An arginine stood out at the edge of this site, a positive charge on a loop beside a largely hydrophobic stretch of β-sheet. It belonged to the target, a bacterial DUF736 domain-containing protein, against which variants of an 81-residue minibinder were ranked. Every structure and every effect on binding here was computed, not measured.

Target sequence: MTNSNPNRPLYRVTFSRITGQDDQGRDELARPKEIGAVWPRKGGKTGGILQLDIIPIELTQRQGVIFLVPADGKDQGGAQ

Starting binder: SEAEEEAALVEKNLIIEFDPNPSAFKATVDGNEAVVKAKRKGKGFHVKAKSKKLSKRKLRWVIRLIERLLEVFVRVFGPAQ

That arginine, target Arg41, formed salt bridges with binder Glu17 and Asp19. The binder's first strand extended the target's sheet, with Leu14, Ile16 and Phe18 making backbone hydrogen bonds to target Leu52, Leu50 and Gly48, respectively. The binder's second helix covered the adjoining hydrophobic surface. Its Trp61 and Leu65 lay against target Ile55 and Thr60, its Leu69 against target Leu50 and Leu52, and its Phe73, Val76 and Phe77 over a patch formed by target Tyr11, Val38, Gly47 and Leu68.

## Mutant 1: position 76

Carrying valine 76 to methionine, the binder formed a weaker predicted interaction with the target than the starting design did. Val76, near the end of the second helix, had rested against target Tyr11 and Leu68. With methionine there, the binder could not be placed reliably, so there were no new contacts to read. A long, flexible side chain may have fitted poorly where a compact one had sat. The start remained the running best.

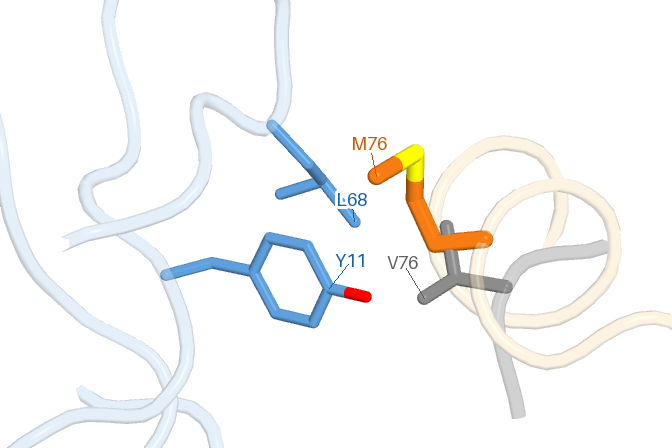
Valine 76 to methionine beside target Tyr11 and Leu68, with the old side chain in gray, the new one in orange and target residues in blue. The close-ups each come from a single predicted structure, whose polar contacts are dashed; some don't hold up in repeat predictions, and the text doesn't count them.

## Mutant 2: positions 2, 10 and 16

For glutamate 2 to aspartate, valine 10 to leucine and isoleucine 16 to arginine, binding was expected to fall. In the binder, Glu2 had made no lasting contact, Val10 had only grazed target Ile54, and Ile16 had both hydrogen-bonded to and leaned on target Leu50. The mutant gave no trustworthy bound arrangement. Putting a charge beside that leucine seemed the likeliest cause, although the arginine was never tested alone. All three substitutions were dropped.

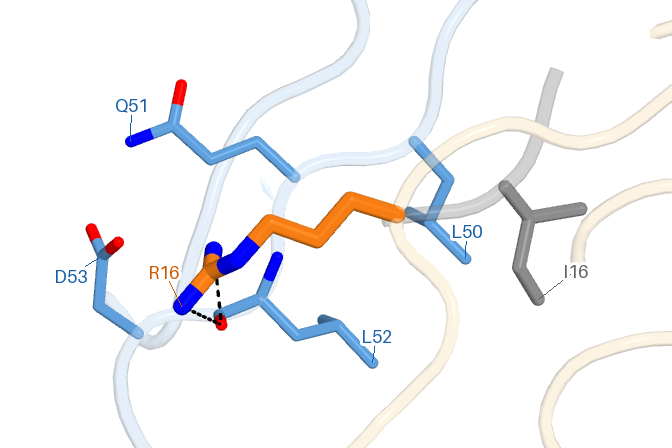
Isoleucine 16 to arginine, shown with target Leu50, Gln51, Leu52 and Asp53.

## Mutant 3: positions 61, 73 and 77

Adding tryptophan 61 to phenylalanine, phenylalanine 73 to threonine and phenylalanine 77 to asparagine was predicted to make binding weaker. All three sat on the binder's second helix, where Trp61 had touched target Ile55 and Thr60, Phe73 had touched Leu68, and Phe77 had covered Tyr11, Val38 and Gly47. The mutant's position on the target was uncertain. Trading two aromatic rings for small polar groups plausibly removed too much hydrophobic surface, but the blame could not be divided, and the set was not kept.

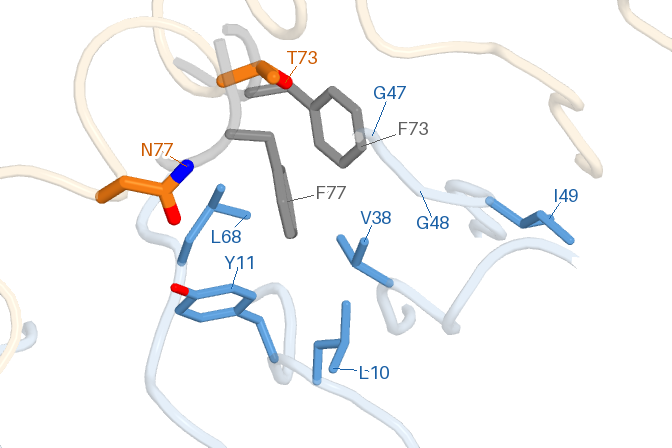
Phenylalanine 77 to asparagine and phenylalanine 73 to threonine, near target Tyr11, Val38, Gly47 and Leu68.

## Mutant 4: position 6

A quick pass on glutamate 6 to aspartate: it seemed binding-neutral in the prediction. Glu6, on the binder's first helix, had no consistent partner, whereas Asp6 touched target Ile57. Binder Arg68 also picked up target Leu59. A carboxylate has little to offer an isoleucine, which may be why the added contact brought no clear benefit. Glu6 stayed.

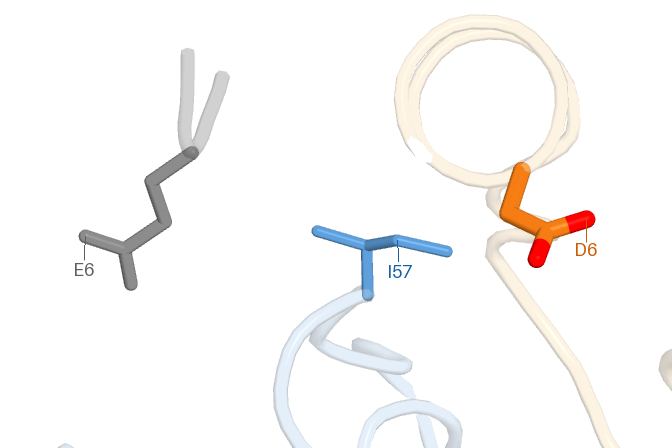
Glutamate 6 to aspartate next to target Ile57.

## Mutant 5: position 76

Valine 76 to leucine was worth a look, because it impaired modelled binding despite being chemically conservative. Valine had fitted against target Tyr11 and Leu68, while the leucine mutant had no dependable placement and was set aside. Leucine and methionine both reach farther than valine, so their similar results suggested that room was limited here, at least in the starting design.

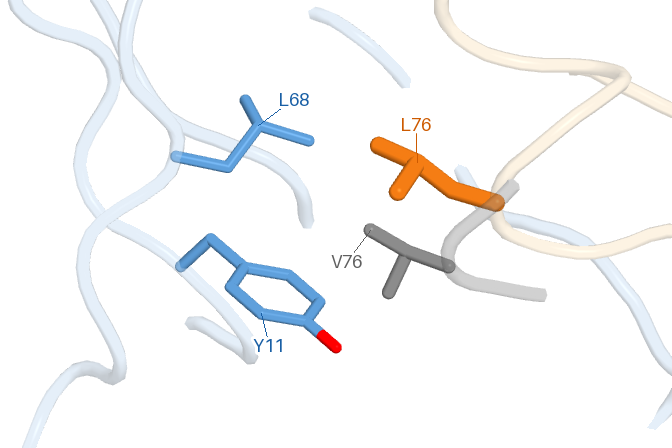
Valine 76 to leucine, with target Tyr11 and Leu68.

## Mutant 6: position 73

Carrying phenylalanine 73 to tryptophan, the binder formed a far stronger predicted interaction than the running best. The phenylalanine had lain against target Leu68, but the tryptophan reached from the second helix to target Val38, Gly47 and Gly48. Glycines have no side chains and leave the backbone exposed, and the broad indole probably covered that shallow surface better than a phenyl ring could.

Elsewhere, binder Arg68 gained contact with target Leu59, and binder Ile16 stopped packing against target Leu50. With only one substitution made, the large gain could be assigned to Trp73, and this mutant became the running best.

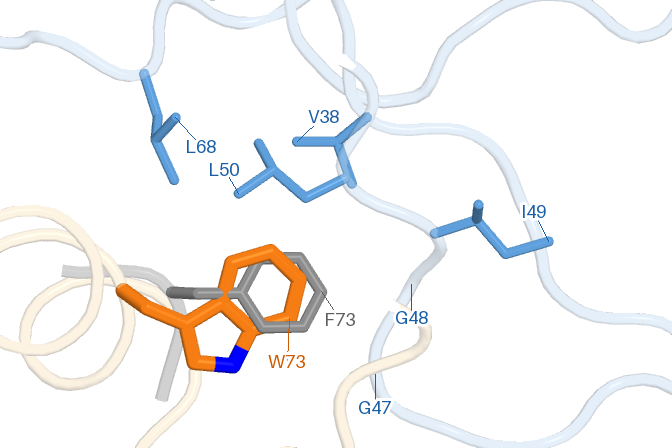
Phenylalanine 73 to tryptophan among target Val38, Gly47, Gly48, Leu50 and Leu68.

## Mutant 7: position 16

For isoleucine 16 to methionine, binding was expected to fall. This strand residue kept its backbone hydrogen bond to target Leu50, and methionine even added packing against that leucine, so the contacts did not explain the loss. Isoleucine's greater preference for β-strands might have mattered in this background. The running best kept Ile16.

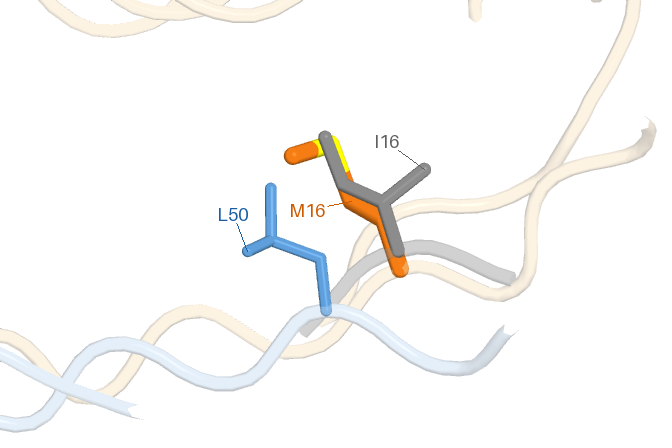
Isoleucine 16 to methionine alongside target Leu50.

## Mutant 8: positions 13, 15 and 18

Adding asparagine 13 to histidine, isoleucine 15 to valine and phenylalanine 18 to leucine made essentially no difference to computed binding. All lay on the binder's first strand. His13 settled against target Asp53, which Asn13 had only brushed, and Val15 skimmed target Ile49, Leu50 and Gln51 as isoleucine had. Leu18 preserved both the backbone hydrogen bond to target Gly48 and the packing against Leu50. The strand seemed to tolerate changes that left its pairing intact. This mutant was not adopted.

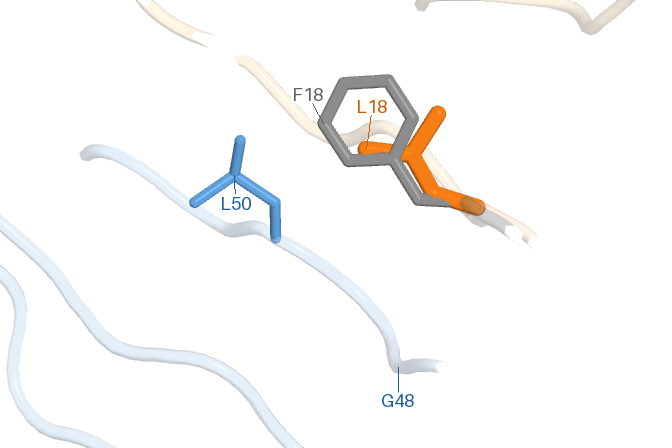
Phenylalanine 18 to leucine, with target Gly48 and Leu50.

## Mutant 9: position 18

A quick pass on phenylalanine 18 to leucine alone: it seemed neutral for predicted binding. Either residue hydrogen-bonded to target Gly48 through the backbone and laid its side chain against target Leu50. The aromatic ring therefore appeared dispensable when another hydrophobic group took its place. The running best was unchanged.

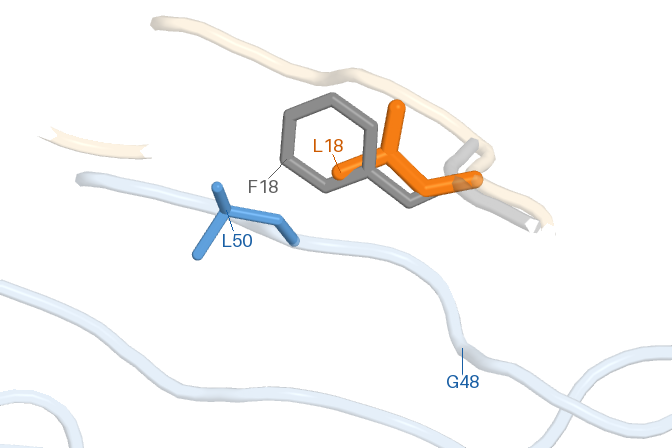
Target Gly48 and Leu50 beside the binder's phenylalanine 18 to leucine substitution.

## Mutant 10: positions 11, 16 and 18

The combination of glutamate 11 to proline, isoleucine 16 to methionine and phenylalanine 18 to leucine was worth a look, because it improved predicted binding. In the loop before the binder's first strand, Glu11 had hardly reached target Asp53, whereas Pro11 sat against target Ile55. Binder Val10 gained target Ile55 and Ile57, and binder Ile15 gained Gln51. Met16 and Leu18 kept the contacts of the residues they replaced, while binder Leu65 and Arg68 lost their packing against target Thr60 and Arg62, respectively.

Since Met16 alone had hurt and Leu18 alone had been neutral, proline was the tempting explanation, perhaps stiffening the loop against the target's two isoleucines. It was never tried alone, however, and the substitutions may have depended on each other. All three went into the new running best.

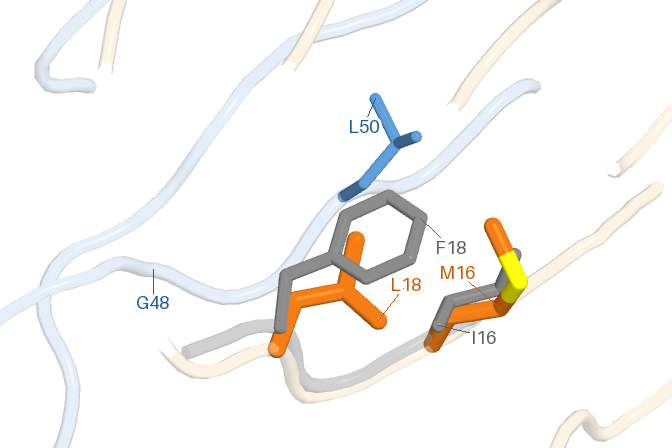
Phenylalanine 18 to leucine and isoleucine 16 to methionine, opposite target Gly48 and Leu50.

## Mutant 11: position 18

Carrying leucine 18 to arginine, the binder formed a far weaker modelled interaction than the running best. The backbone hydrogen bond to target Gly48 survived, but the side chain's packing against Leu50 did not. Farther along, binder Val10 and Pro11 came off target Ile55, and binder Leu14 lost its packing against Leu52.

New contacts, including a salt bridge from binder Glu71 to target Arg62, did not make up for this. With phenylalanine and leucine interchangeable, the position apparently needed nonpolar cover for target Leu50, which a charged side chain supplied poorly. Leu18 stayed.

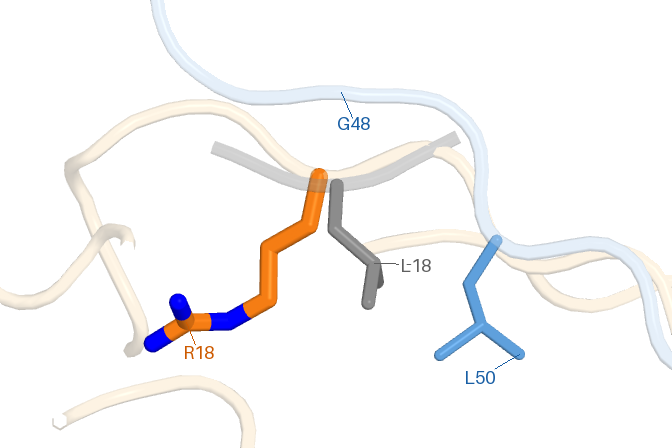
Leucine 18 to arginine near target Gly48 and Leu50.

## Mutant 12: position 35

For valine 35 to aspartate, binding was expected to hold. The position lay on the binder's third strand, and neither residue made steady contact with the target, which probably explained why a new charge mattered so little. The substitution was not carried forward.

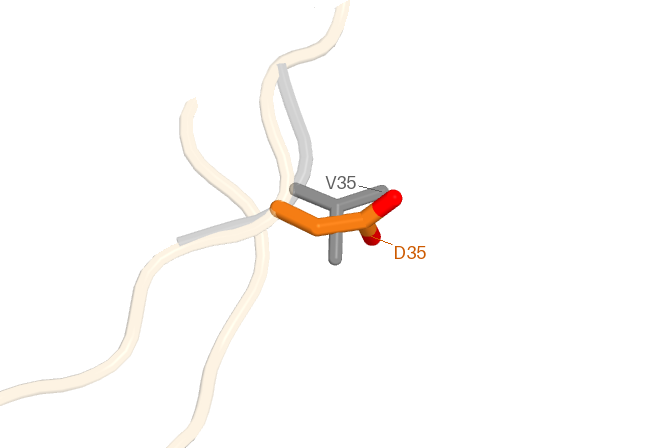
Valine 35 to aspartate, with no target residue near enough to draw.

## Mutant 13: position 12

Adding lysine 12 to serine left predicted binding about the same. Both loop residues only skirted the target stretch from Leu52 to Ile55. Binder Asn13 gained hydrogen bonds to target Asp53 and the backbone of Leu52, and binder Glu6 met target Ile57. Exposed hydrogen bonds compete with water and may have added little net benefit here. Lys12 was retained.

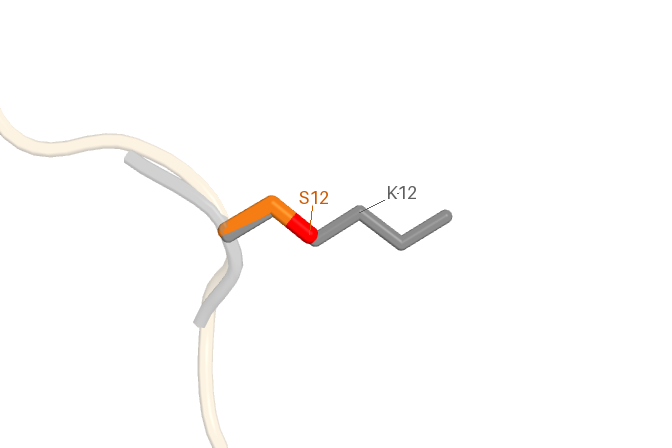
Lysine 12 to serine, with no target residue within drawing range.

## Mutant 14: position 69

A quick pass on leucine 69 to arginine: it seemed to hurt computed binding badly. Leu69, midway along the binder's second helix, had nestled against target Leu50 and Leu52. Arginine left both and touched target Ile66 instead. Binder Glu17 also lost target Ile49, binder Leu65 lost Ile55, and binder Arg68 lost its hydrogen bond to the backbone of target Leu59. Burying a guanidinium group among leucines is costly, so the side chain probably turned away and disturbed its neighbours. The running best kept leucine.

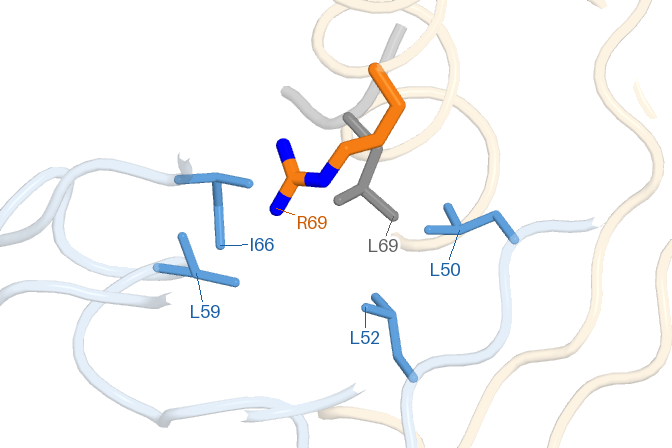
Leucine 69 to arginine amid target Leu50, Leu52, Leu59 and Ile66.

## Mutant 15: positions 13, 15 and 65

The set of asparagine 13 to phenylalanine, isoleucine 15 to tryptophan and leucine 65 to glutamate was worth a look, because it impaired predicted binding. On the binder's strand, Phe13 now leaned on target Asp53, and Trp15 reached Ile49 as well as Gln51. Binder Met16 and Leu69 gained target Leu50 and Ile66, respectively. On the helix, however, Glu65 scarcely met target Ile55, where leucine had packed. A charge at that hydrophobic contact may have outweighed the additions, though no mutant isolated it. None of the three was kept.

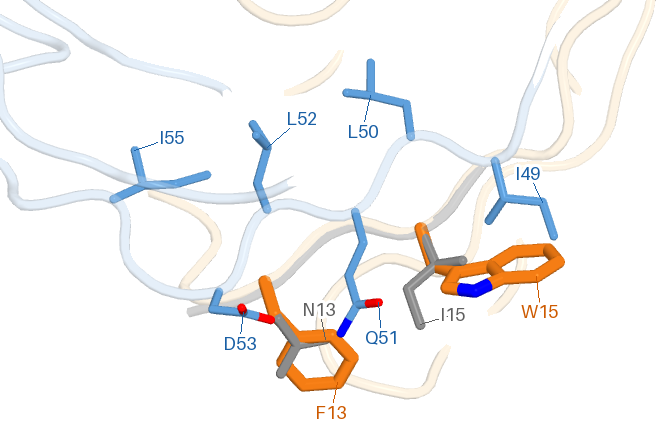
Isoleucine 15 to tryptophan and asparagine 13 to phenylalanine, along target Ile49, Gln51, Asp53 and Ile55.

## Mutant 16: position 61

Carrying tryptophan 61 to valine, the binder formed a stronger predicted interaction than the running best. Trp61 had lain against target Ile55 and Thr60, while valine made only glancing contact with Thr60. The gains came elsewhere, as binder Val10 reached target Thr60 and binder Arg68 settled against target Arg62 and Ile66. Removing the bulky indole may have let the binder's loop and second helix sit more closely on the target. Val61 was carried forward into the running best.

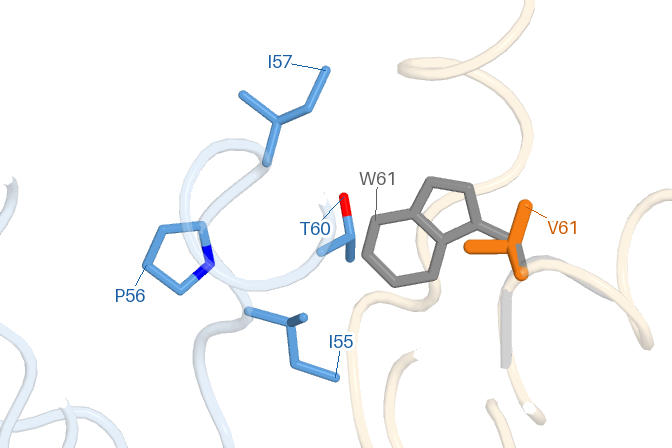
Tryptophan 61 to valine, with target Ile55, Pro56, Ile57 and Thr60.

## Mutant 17: position 13

For asparagine 13 to tryptophan, binding was expected to hold. Despite its size, tryptophan merely brushed target Leu52, Asp53 and Ile55, as asparagine had, and neighbouring binder Leu14 lost its packing against Leu52. This end of the strand seemed to face no pocket that a large ring could fill. Asn13 stayed.

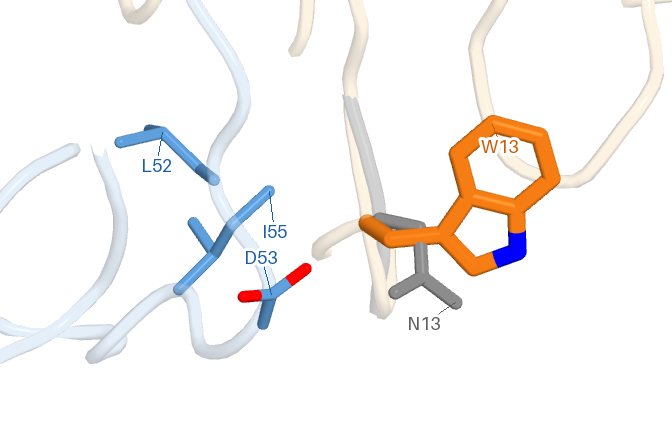
Asparagine 13 to tryptophan beside target Leu52, Asp53 and Ile55.

## Mutant 18: position 77

Adding phenylalanine 77 to valine was predicted to leave binding much the same. At the end of the binder's second helix, valine kept contact with target Tyr11 but gave up Val38 and Gly47. Binder Trp73 also covered those two residues, which may have made the second ring redundant. The substitution was not adopted.

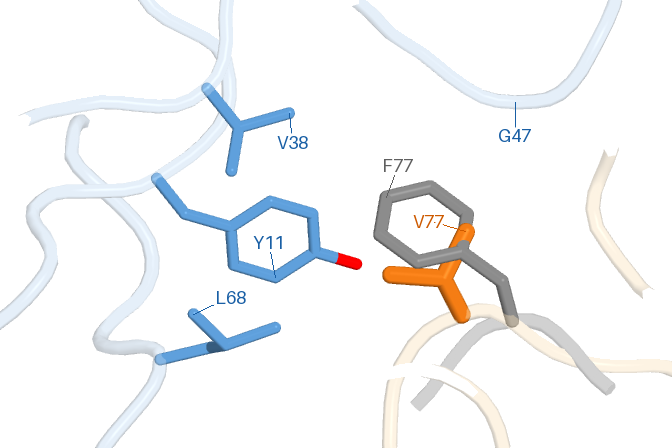
Phenylalanine 77 to valine, facing target Tyr11, Val38, Gly47 and Leu68.

## What this target wanted

The best design overall was mutant 16, with far better predicted binding than the start and a confidently modelled interface. It carried glutamate 11 to proline, isoleucine 16 to methionine, phenylalanine 18 to leucine, tryptophan 61 to valine and phenylalanine 73 to tryptophan.

Final binder: SEAEEEAALVPKNLIMELDPNPSAFKATVDGNEAVVKAKRKGKGFHVKAKSKKLSKRKLRVVIRLIERLLEVWVRVFGPAQ

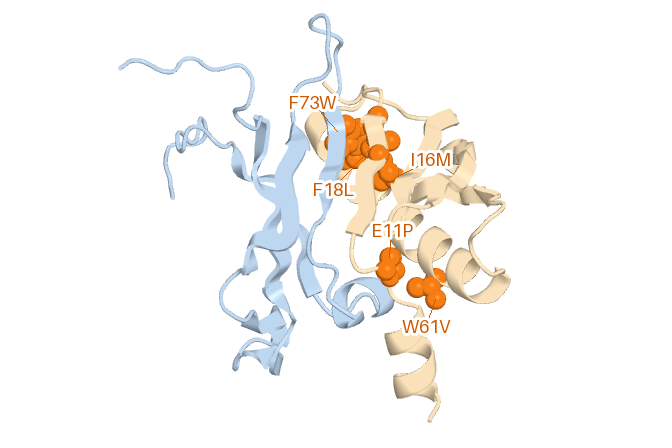
The whole final complex, with the target in pale blue, the binder in pale orange and side chains that differ from the start as orange spheres.

The predictions favored a binder that paired a strand with the target's sheet through positions 14, 16 and 18, then covered the neighbouring hydrophobic surface with a helix. The clearest preference was for tryptophan at binder position 73, over target Val38, Gly47 and Gly48. Target Leu50 was best served by nonpolar partners, with leucine at binder position 69 and either leucine or phenylalanine at 18. Compact valine was preferred at 61 and, in the starting background, at 76. The binder's Val10 and Pro11 covered target Ile55, although proline's benefit was seen only together with Met16 and Leu18.

Around that core, binder Glu17 and Asp19 paired with target Arg41, binder Glu71 paired with target Arg62, and binder Arg64 and Arg68 hydrogen-bonded to the target's backbone. None of those was tested by substitution. Binder positions 6, 12, 13 and 35 tolerated the single changes tried, as did 77 with Trp73 present.

What the predictions disfavored most was arginine at binder position 18 or 69. Charges at 16 and 65, and small polar residues at 73 and 77, were also suspect, though only from combined mutants. Extra bulk or extra contacts were no guarantee of tighter predicted binding, which seemed to depend on matching each side chain's size and polarity to the surface beneath it.